Redesigning a nanobody against a putative sterol carrier protein

The target is a putative sterol carrier protein from Bacteroidota, and its sequence, possibly one domain of the full protein, is: MTFEELTEKIKSLAAAKGGLGSSIKFATDNGNILIGTDGVVTNADDAADCTISVSMSDLQGLMSGDLNPMTAFMFGKIKVSGDMGVAMKLKDLF

The binder is a nanobody, and the first template is: QVQLQESGGGLVQAGGSLRLSCAASGSSIKDDFAGWYRQAPGKQREFVAISRLGRTKYAGSVKGRFTISRDNAKNTVYLQMNSLEPEDTAVYYCNVFRGRDAYWGQGTQVTVSA

Predicted starting complex, target first:
Amino acid sequence: MTFEELTEKIKSLAAAKGGLGSSIKFATDNGNILIGTDGVVTNADDAADCTISVSMSDLQGLMSGDLNPMTAFMFGKIKVSGDMGVAMKLKDLF
Amino acid sequence: QVQLQESGGGLVQAGGSLRLSCAASGSSIKDDFAGWYRQAPGKQREFVAISRLGRTKYAGSVKGRFTISRDNAKNTVYLQMNSLEPEDTAVYYCNVFRGRDAYWGQGTQVTVSA
């Protein structure tokens, strides 16, 4: 899955959810995917309430359910900065 | 299906120690992620420590001073806090993750005076 395809998939998920009430940014090896508080998705490298550093492959694993978010956090596959409570909302997005 | 009750918070002088307990009821948590988070006034809730099946992870700010442990026979998770600093002042929350479900305790206040 390309970065552009992944961005479009996240746009679809965020639109269905209507946003999470907080902003979350996935900082990947191919670029940023920022979900605004209202669910609008951009590729800008702007500030967010929560930033999750993750590889493209691990992000896809999180989205598919093949990678458990807590396992990923414990073993260092994701790094979380900012509001940890926002990071816990990932299960609601995916 | 899991209820969590924290205890052991209180007021302590800098350099002191406290041990927090989190008693779980409803079902065994021996196979779950169990951990501690904290929130100071006006700040975001932040990660402190987490444990699963003998593995542990700590926030850098508490590594070497705090120790998470479990007693599976008592279905309880502990946080031993040594060398406390005023910056450790916060409400401490116990947390358990089971699959897609998260369970939280009510929190226990820890206050570290200079």

Nothing here was measured in a laboratory: the structures are computed, and each effect is called from how well a structure prediction model rates the interface.

F33Y + K57R, one edit in CDR1 and one in CDR2, yields a binder that is predicted to grip the target less firmly than the template does. In the template, F33 lies against the target's M70, T71 and M74, while K57 rests on its F73 and M74. Neither new side chain has a position the model is sure of, so its contacts can't be read. Both replacements are slightly bulkier than the originals, which may be awkward where the old side chains already sit close to the target. The template stays as it is.

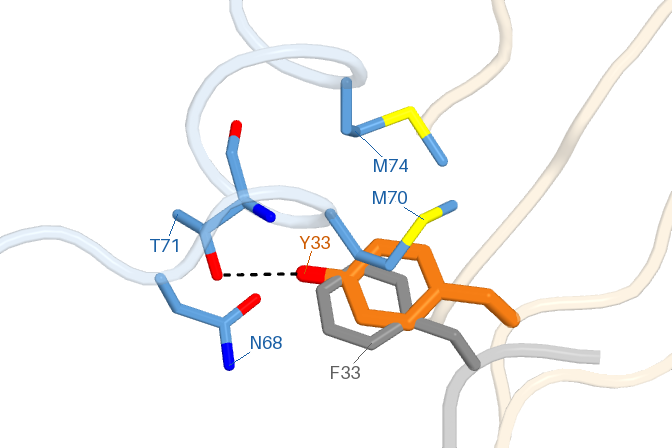
Close-up of F33Y, with the old side chain in gray, the new one in orange and the target's N68, M70, T71 and M74 in blue. In every panel, a dashed line is a polar contact in that particular model; the text counts only contacts that most of the models share.

The next variant combines F33M in CDR1 with S51I and R55F in CDR2. The predicted consequence of F33M + S51I + R55F is weakened binding. F33 covers the target's M70, T71 and M74, R55 lies on its F75, and S51 only grazes its M74. The new contacts are too uncertain to compare. One possible cost is the aromatic ring at 33, since methionine is greasy but flexible and has no flat face. The three edits arrive together, so none can be blamed alone, and the template is kept.

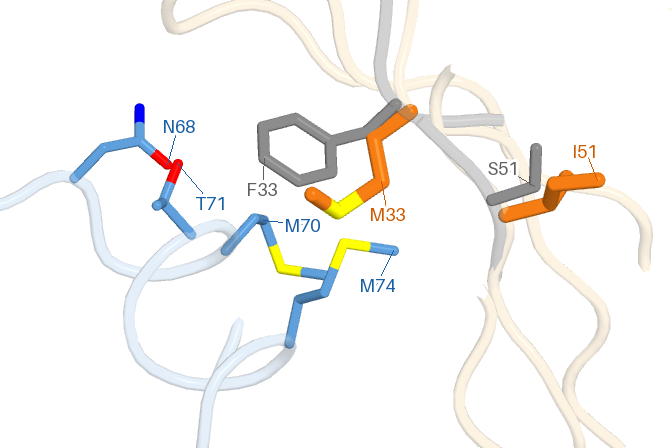
Close-up of F33M and S51I beside the target's N68, M70, T71 and M74.

With F33N + F97M, in CDR1 and CDR3, the binder is predicted to hold the target much less firmly. The two phenylalanines meet on the target's M70, and F33 also reaches its T71 and M74. The model places neither replacement reliably. Both edits remove an aromatic ring from a methionine-rich patch, and N33 puts a small polar group there instead, which plausibly accounts for the large drop. How much each edit contributes is unknown. The template is unchanged.

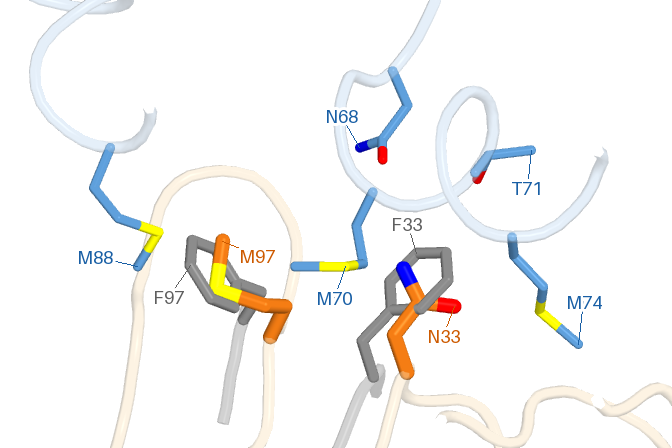
Close-up of F33N and F97M beside the target's N68, M70, T71, M74 and M88.

F33H, a single edit in CDR1, is worth a look, because it isn't expected to move binding to the target. H33 keeps the contacts F33 had, with the target's M70, T71 and M74. Elsewhere, the side chain of R100 loses its hydrogen bond to the backbone of the target's K91, with no visible penalty. Histidine is more polar than phenylalanine but still a flat aromatic ring, which may be why it is tolerated. An even result doesn't replace the template, so F33 remains.

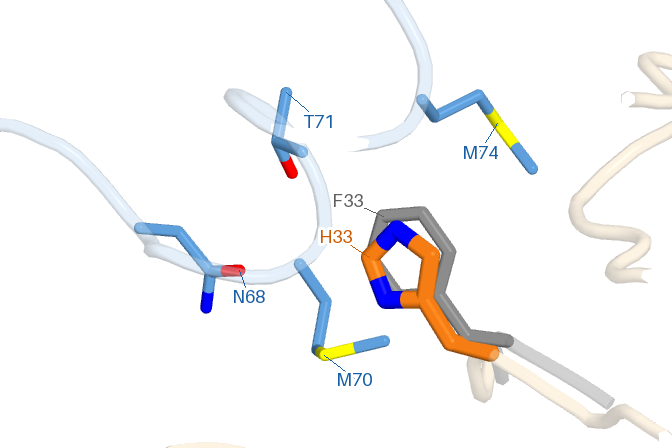
Close-up of F33H beside the target's N68, M70, T71 and M74.

F33V + N95M + A102P places one edit in CDR1 and two in CDR3. Following F33V + N95M + A102P, predicted binding to the target is strongly reduced. Before the change, F33 is the main contact of the three, while N95 and A102 only brush the target's M88 and K91. None of the new side chains is placed with confidence. Valine is greasy but small and has no ring, so it probably covers less of the methionine patch, and proline may stiffen the CDR3 loop. The edits can't be separated. The template stands.

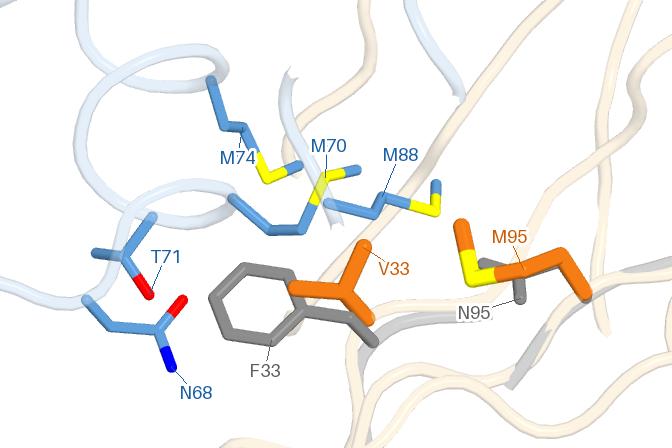
Close-up of F33V and N95M beside the target's N68, M70, T71, M74 and M88.

A102E, a single edit in CDR3, yields a binder that is predicted to grip the target just as firmly as the template does. A102 lightly touches the target's K91, and E102 lightly touches both K91 and M88. A negative side chain near a lysine could in principle form a salt bridge, but none appears in the model. Meanwhile R52 lets go of the target's M74. The small gain and small loss may cancel. A102 stays in the template.

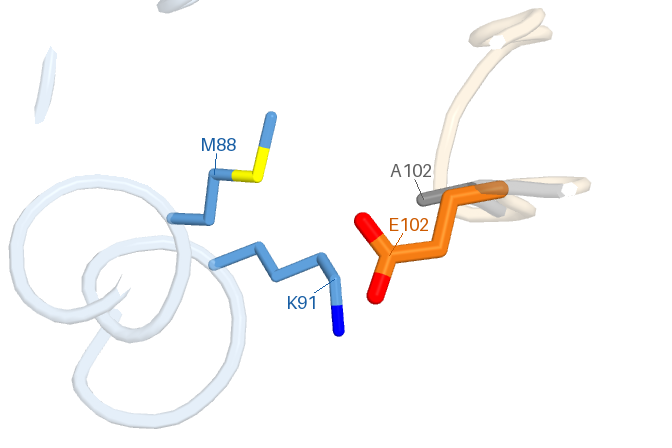
Close-up of A102E beside the target's M88 and K91.

R52V + N95F + F97H changes one position in CDR2 and two in CDR3. The predicted consequence of R52V + N95F + F97H is preserved binding. V52 still rests on the target's M74, and H97 still covers its M70. F95 now lies against the target's M88, which N95 merely grazed. Nearby, the framework's R45 gains a salt bridge with the target's D83 and a contact with its G85, while the side chain of Q44 drops its hydrogen bond to the backbone of D83. These shifts may offset one another. The template isn't replaced.

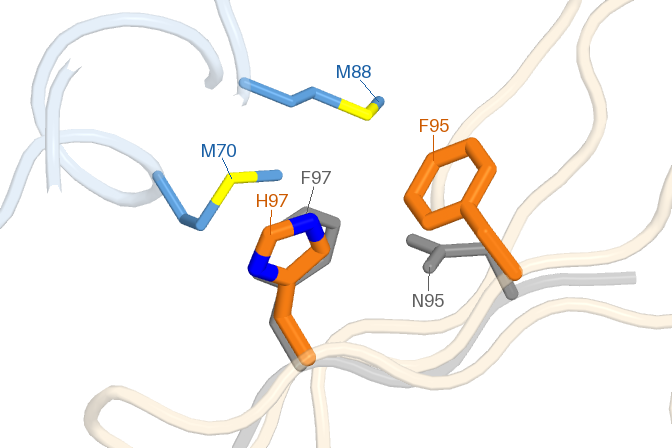
Close-up of F97H and N95F beside the target's M70 and M88.

With R55V + R100E + A102I, one edit in CDR2 and two in CDR3, the binder is predicted to hold the target less firmly. R55 lies along the target's F75, and R100 makes hydrogen bonds to K91 through both its backbone and its side chain. The new side chains have no dependable positions. V55 is much shorter than arginine and probably covers less of F75. The bond from R100's side chain is a weaker explanation, because F33H loses it at no predicted cost. The three effects remain tangled, and the template carries on.

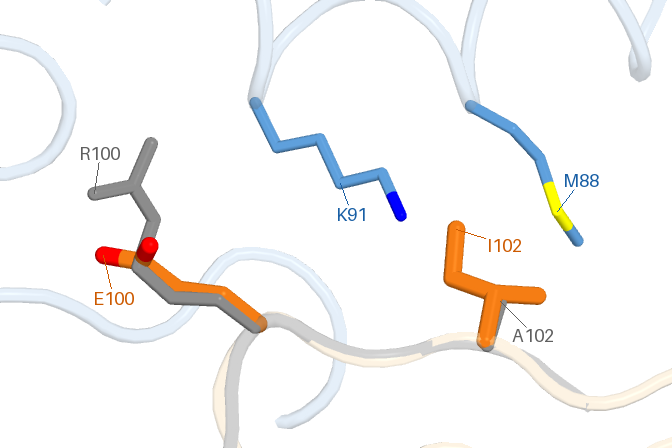
Close-up of R100E and A102I, laid onto the earlier design's pose, beside the target's M88 and K91.

G99M + D101V, both in CDR3, is worth a look, because it isn't expected to move binding to the target. G99 and D101 sit at the edge of the interface, lightly touching the target's N68 and K91. M99 finds no lasting contact, and V101 still only brushes K91. With so little contact at stake before or after, an even result is unsurprising. The template keeps G99 and D101.

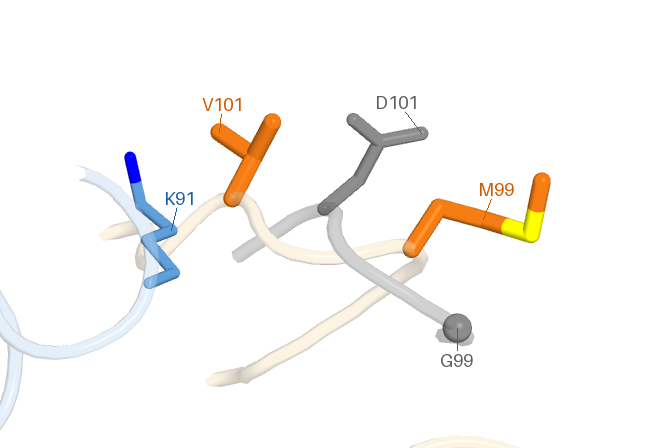
Close-up of D101V and G99M beside the target's K91.

S51R puts a long, positively charged side chain into CDR2. Following S51R, predicted binding to the target is unaltered. S51 only skims the target's M74, and R51 does the same. A methionine offers nothing for a positive charge to pair with, so the extra length seems to buy little. S51 remains in the template.

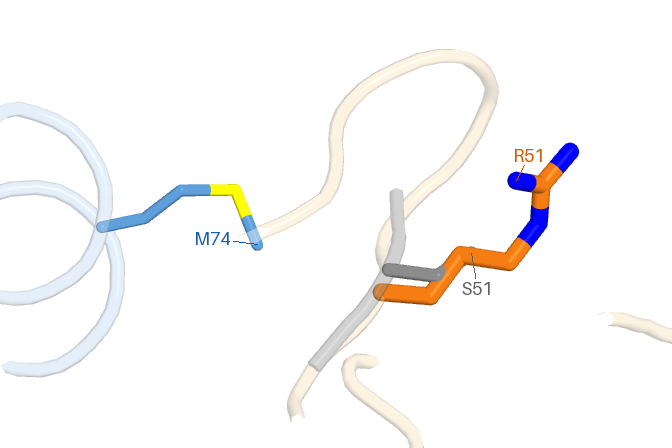
Close-up of S51R beside the target's M74.

R52D + R100G + D101G, one edit in CDR2 and two in CDR3, yields a binder that is predicted to grip the target less firmly than the template does. R52 rests on the target's M74, R100 hydrogen-bonds to its K91, and D101 lightly touches K91. The model can't settle where the replacements go. D52 sets a short negative group beside a greasy methionine, where the apolar V52 is tolerated, and the glycines remove side chains altogether. Either could contribute, and the variant doesn't say which. The template is retained.

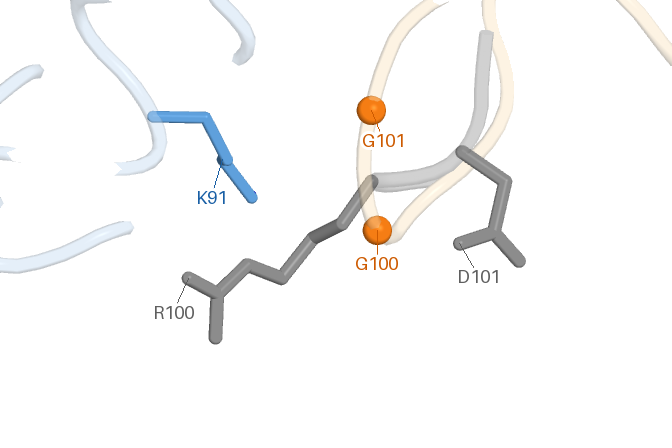
Close-up of R100G and D101G beside the target's K91.

F33A + F97P edits CDR1 and CDR3 together. The predicted consequence of F33A + F97P is strongly weakened binding. Both phenylalanines lie on the target's M70, and F33 also covers its T71 and M74. Neither new residue has a trustworthy pose. Alanine is too small to fill the space of a ring, and proline is no substitute for one either, so lost aromatic surface is a reasonable suspicion. The share due to each edit is unknown. The template doesn't change.

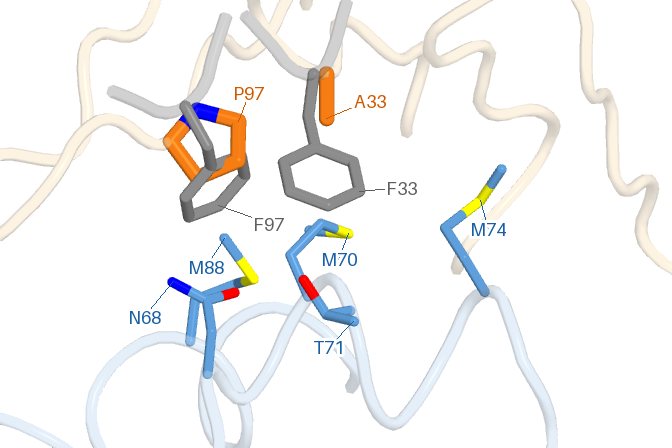
Close-up of F97P and F33A beside the target's N68, M70, T71, M74 and M88.

With I50V + K57E + F97I, two edits in CDR2 and one in CDR3, the binder is predicted to hold the target much less firmly. I50 sits on the target's M74, K57 on its F73 and M74, and F97 on its M70. The replacements can't be placed reliably. I50V trims only a little bulk, whereas K57E reverses a charge and F97I removes a ring, so the latter two look like the likelier costs. That is an inference, as the edits aren't tested apart. The template holds.

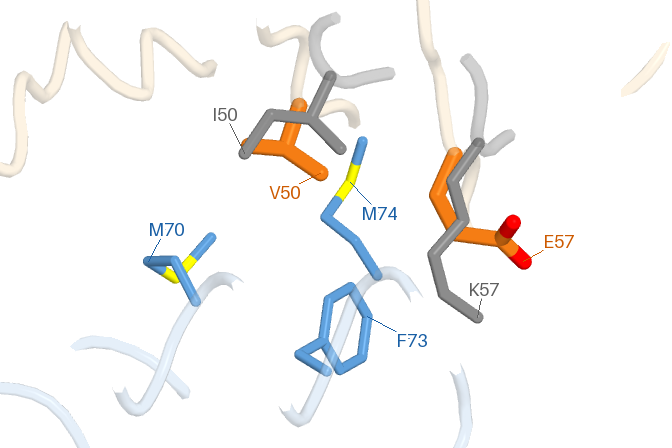
Close-up of K57E and I50V beside the target's M70, F73 and M74.

A102F, a single edit in CDR3, is worth a look, because it is predicted to improve binding to the target. A102 only grazes the target's K91, while F102 lies against M70, M88 and K91. F97 also gains a contact with the target's P69. A broad aromatic side chain probably buries greasy surface that alanine leaves open. Since this is the only edit, the gain belongs to it. A102F is carried forward, and the template now has F102.

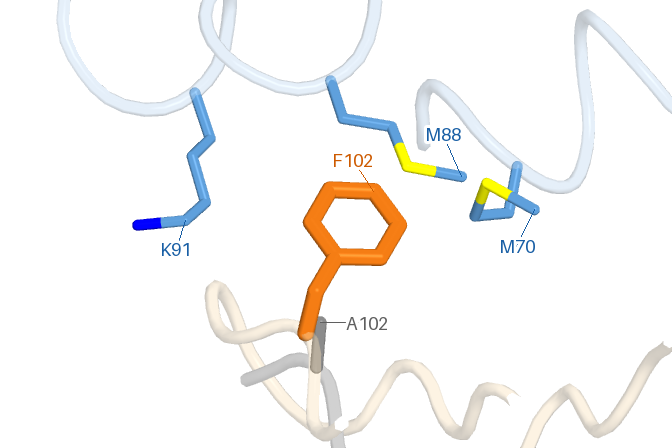
Close-up of A102F beside the target's M70, M88 and K91.

F33L + F102I changes CDR1 and the newly introduced CDR3 residue. Following F33L + F102I, predicted binding to the target is sharply reduced. F33 covers the target's M70, T71 and M74, and F102 covers its M70, M88 and K91. Neither new side chain has a clear position. Leucine and isoleucine are greasy too, which suggests that greasiness alone isn't enough and that the rings matter, though the two edits can't be told apart. The template keeps both phenylalanines.

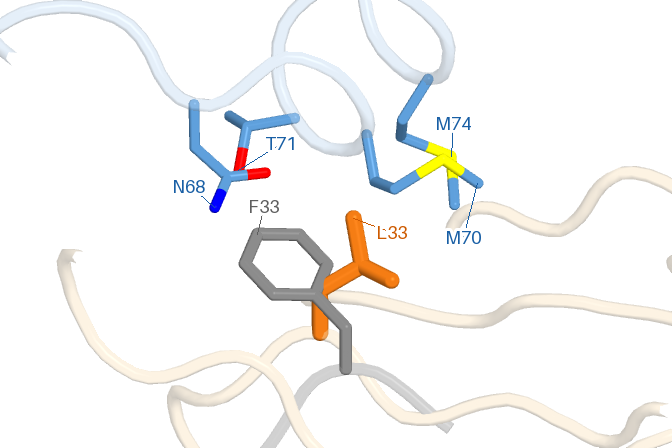
Close-up of F33L beside the target's N68, M70, T71 and M74.

F33H + R55Y, in CDR1 and CDR2, yields a binder that is predicted to grip the target more firmly than the template does. H33 still lies on the target's M70, T71 and M74, and its side chain now hydrogen-bonds to both the side chain and the backbone of T71. Y55 keeps the contact with the target's F75, offering a ring where arginine had a charged chain. Histidine's mix of flatness and polarity suits a threonine among methionines. F33H alone is predicted to be neutral in the earlier template, so the gain may come from R55Y, from the pairing or from the presence of F102. Both edits join the template.

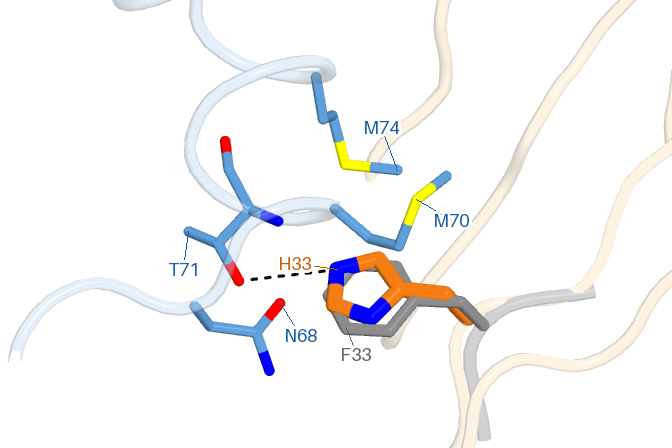
Close-up of F33H beside the target's N68, M70, T71 and M74.

R52H + L53G + R98Q makes two edits in CDR2 and one in CDR3. The predicted consequence of R52H + L53G + R98Q is strengthened binding. H52 stays on the target's M74, as R52 did, while positions 53 and 98 have no lasting contact before or after. Around them, R45's backbone gains a hydrogen bond to the target's D83, N95 settles on M88 and F97 reaches N68. In exchange, the side chains of Q44 and R100 lose hydrogen bonds to the backbones of D83 and K91. The contacts don't clearly explain the gain or credit any one edit. All three are carried forward.

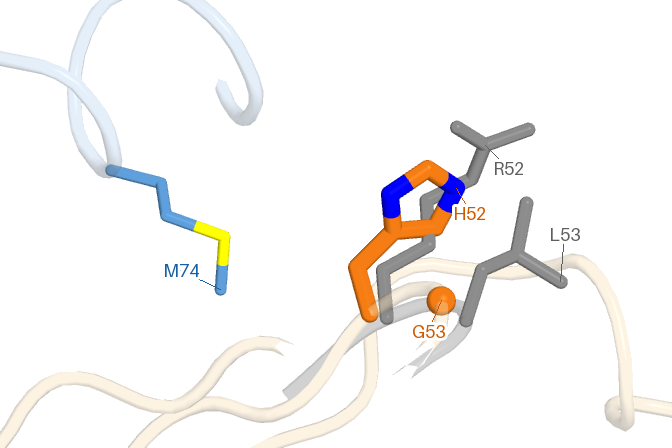
Close-up of R52H and L53G beside the target's M74.

The overall best is this template, with F33H, R52H, L53G, R55Y, R98Q and A102F, and it is predicted to bind far better than the starting design: QVQLQESGGGLVQAGGSLRLSCAASGSSIKDDHAGWYRQAPGKQREFVAISHGGYTKYAGSVKGRFTISRDNAKNTVYLQMNSLEPEDTAVYYCNVFQGRDFYWGQGTQVTVSA

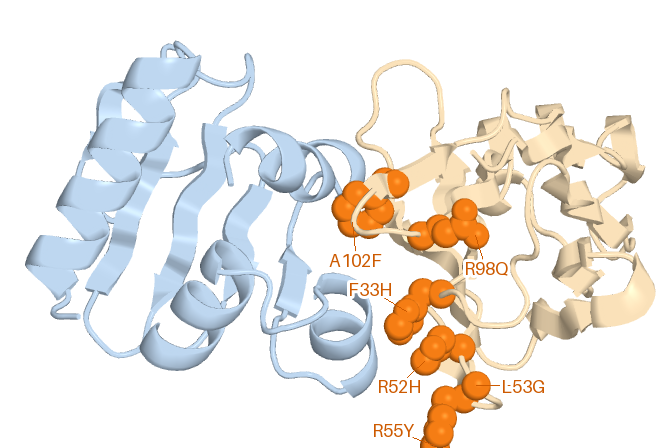
The whole final complex, with the target in pale blue, the binder in pale orange and the side chains that differ from the start as orange spheres.

What the predictions favor for this target is flat, aromatic side chains over its methionine-rich surface. Position 102 has the clearest case: phenylalanine helps on its own, glutamate is neutral, and isoleucine and proline appear only in weaker combinations. At 97, phenylalanine is the safe choice and histidine is tolerated in company, while methionine, isoleucine and proline all occur in variants that fall far behind.

Position 33 wants a ring that fits, and histidine can add hydrogen bonds to the target's T71. Tyrosine is a caution, though it is tested only alongside K57R, and the non-aromatic replacements all sit in losing combinations. At 55, tyrosine over the target's F75 looks promising, but phenylalanine and valine come with weaker company, so the position is not settled.

Position 52 accepts valine or histidine against the target's M74, and aspartate is best avoided. I50 and K57 are sensibly left alone, because every variant that changes them loses ground, always with other edits present. In the final model D101 forms a salt bridge with the target's K91, yet D101V is neutral with G99M in the starting design, so that charge pair is useful rather than proven essential. Edits at the rim, such as S51R, offer little. The broad advice is to keep the rings, fill gaps beside the methionines, and avoid small or negatively charged side chains where the binder meets greasy surface.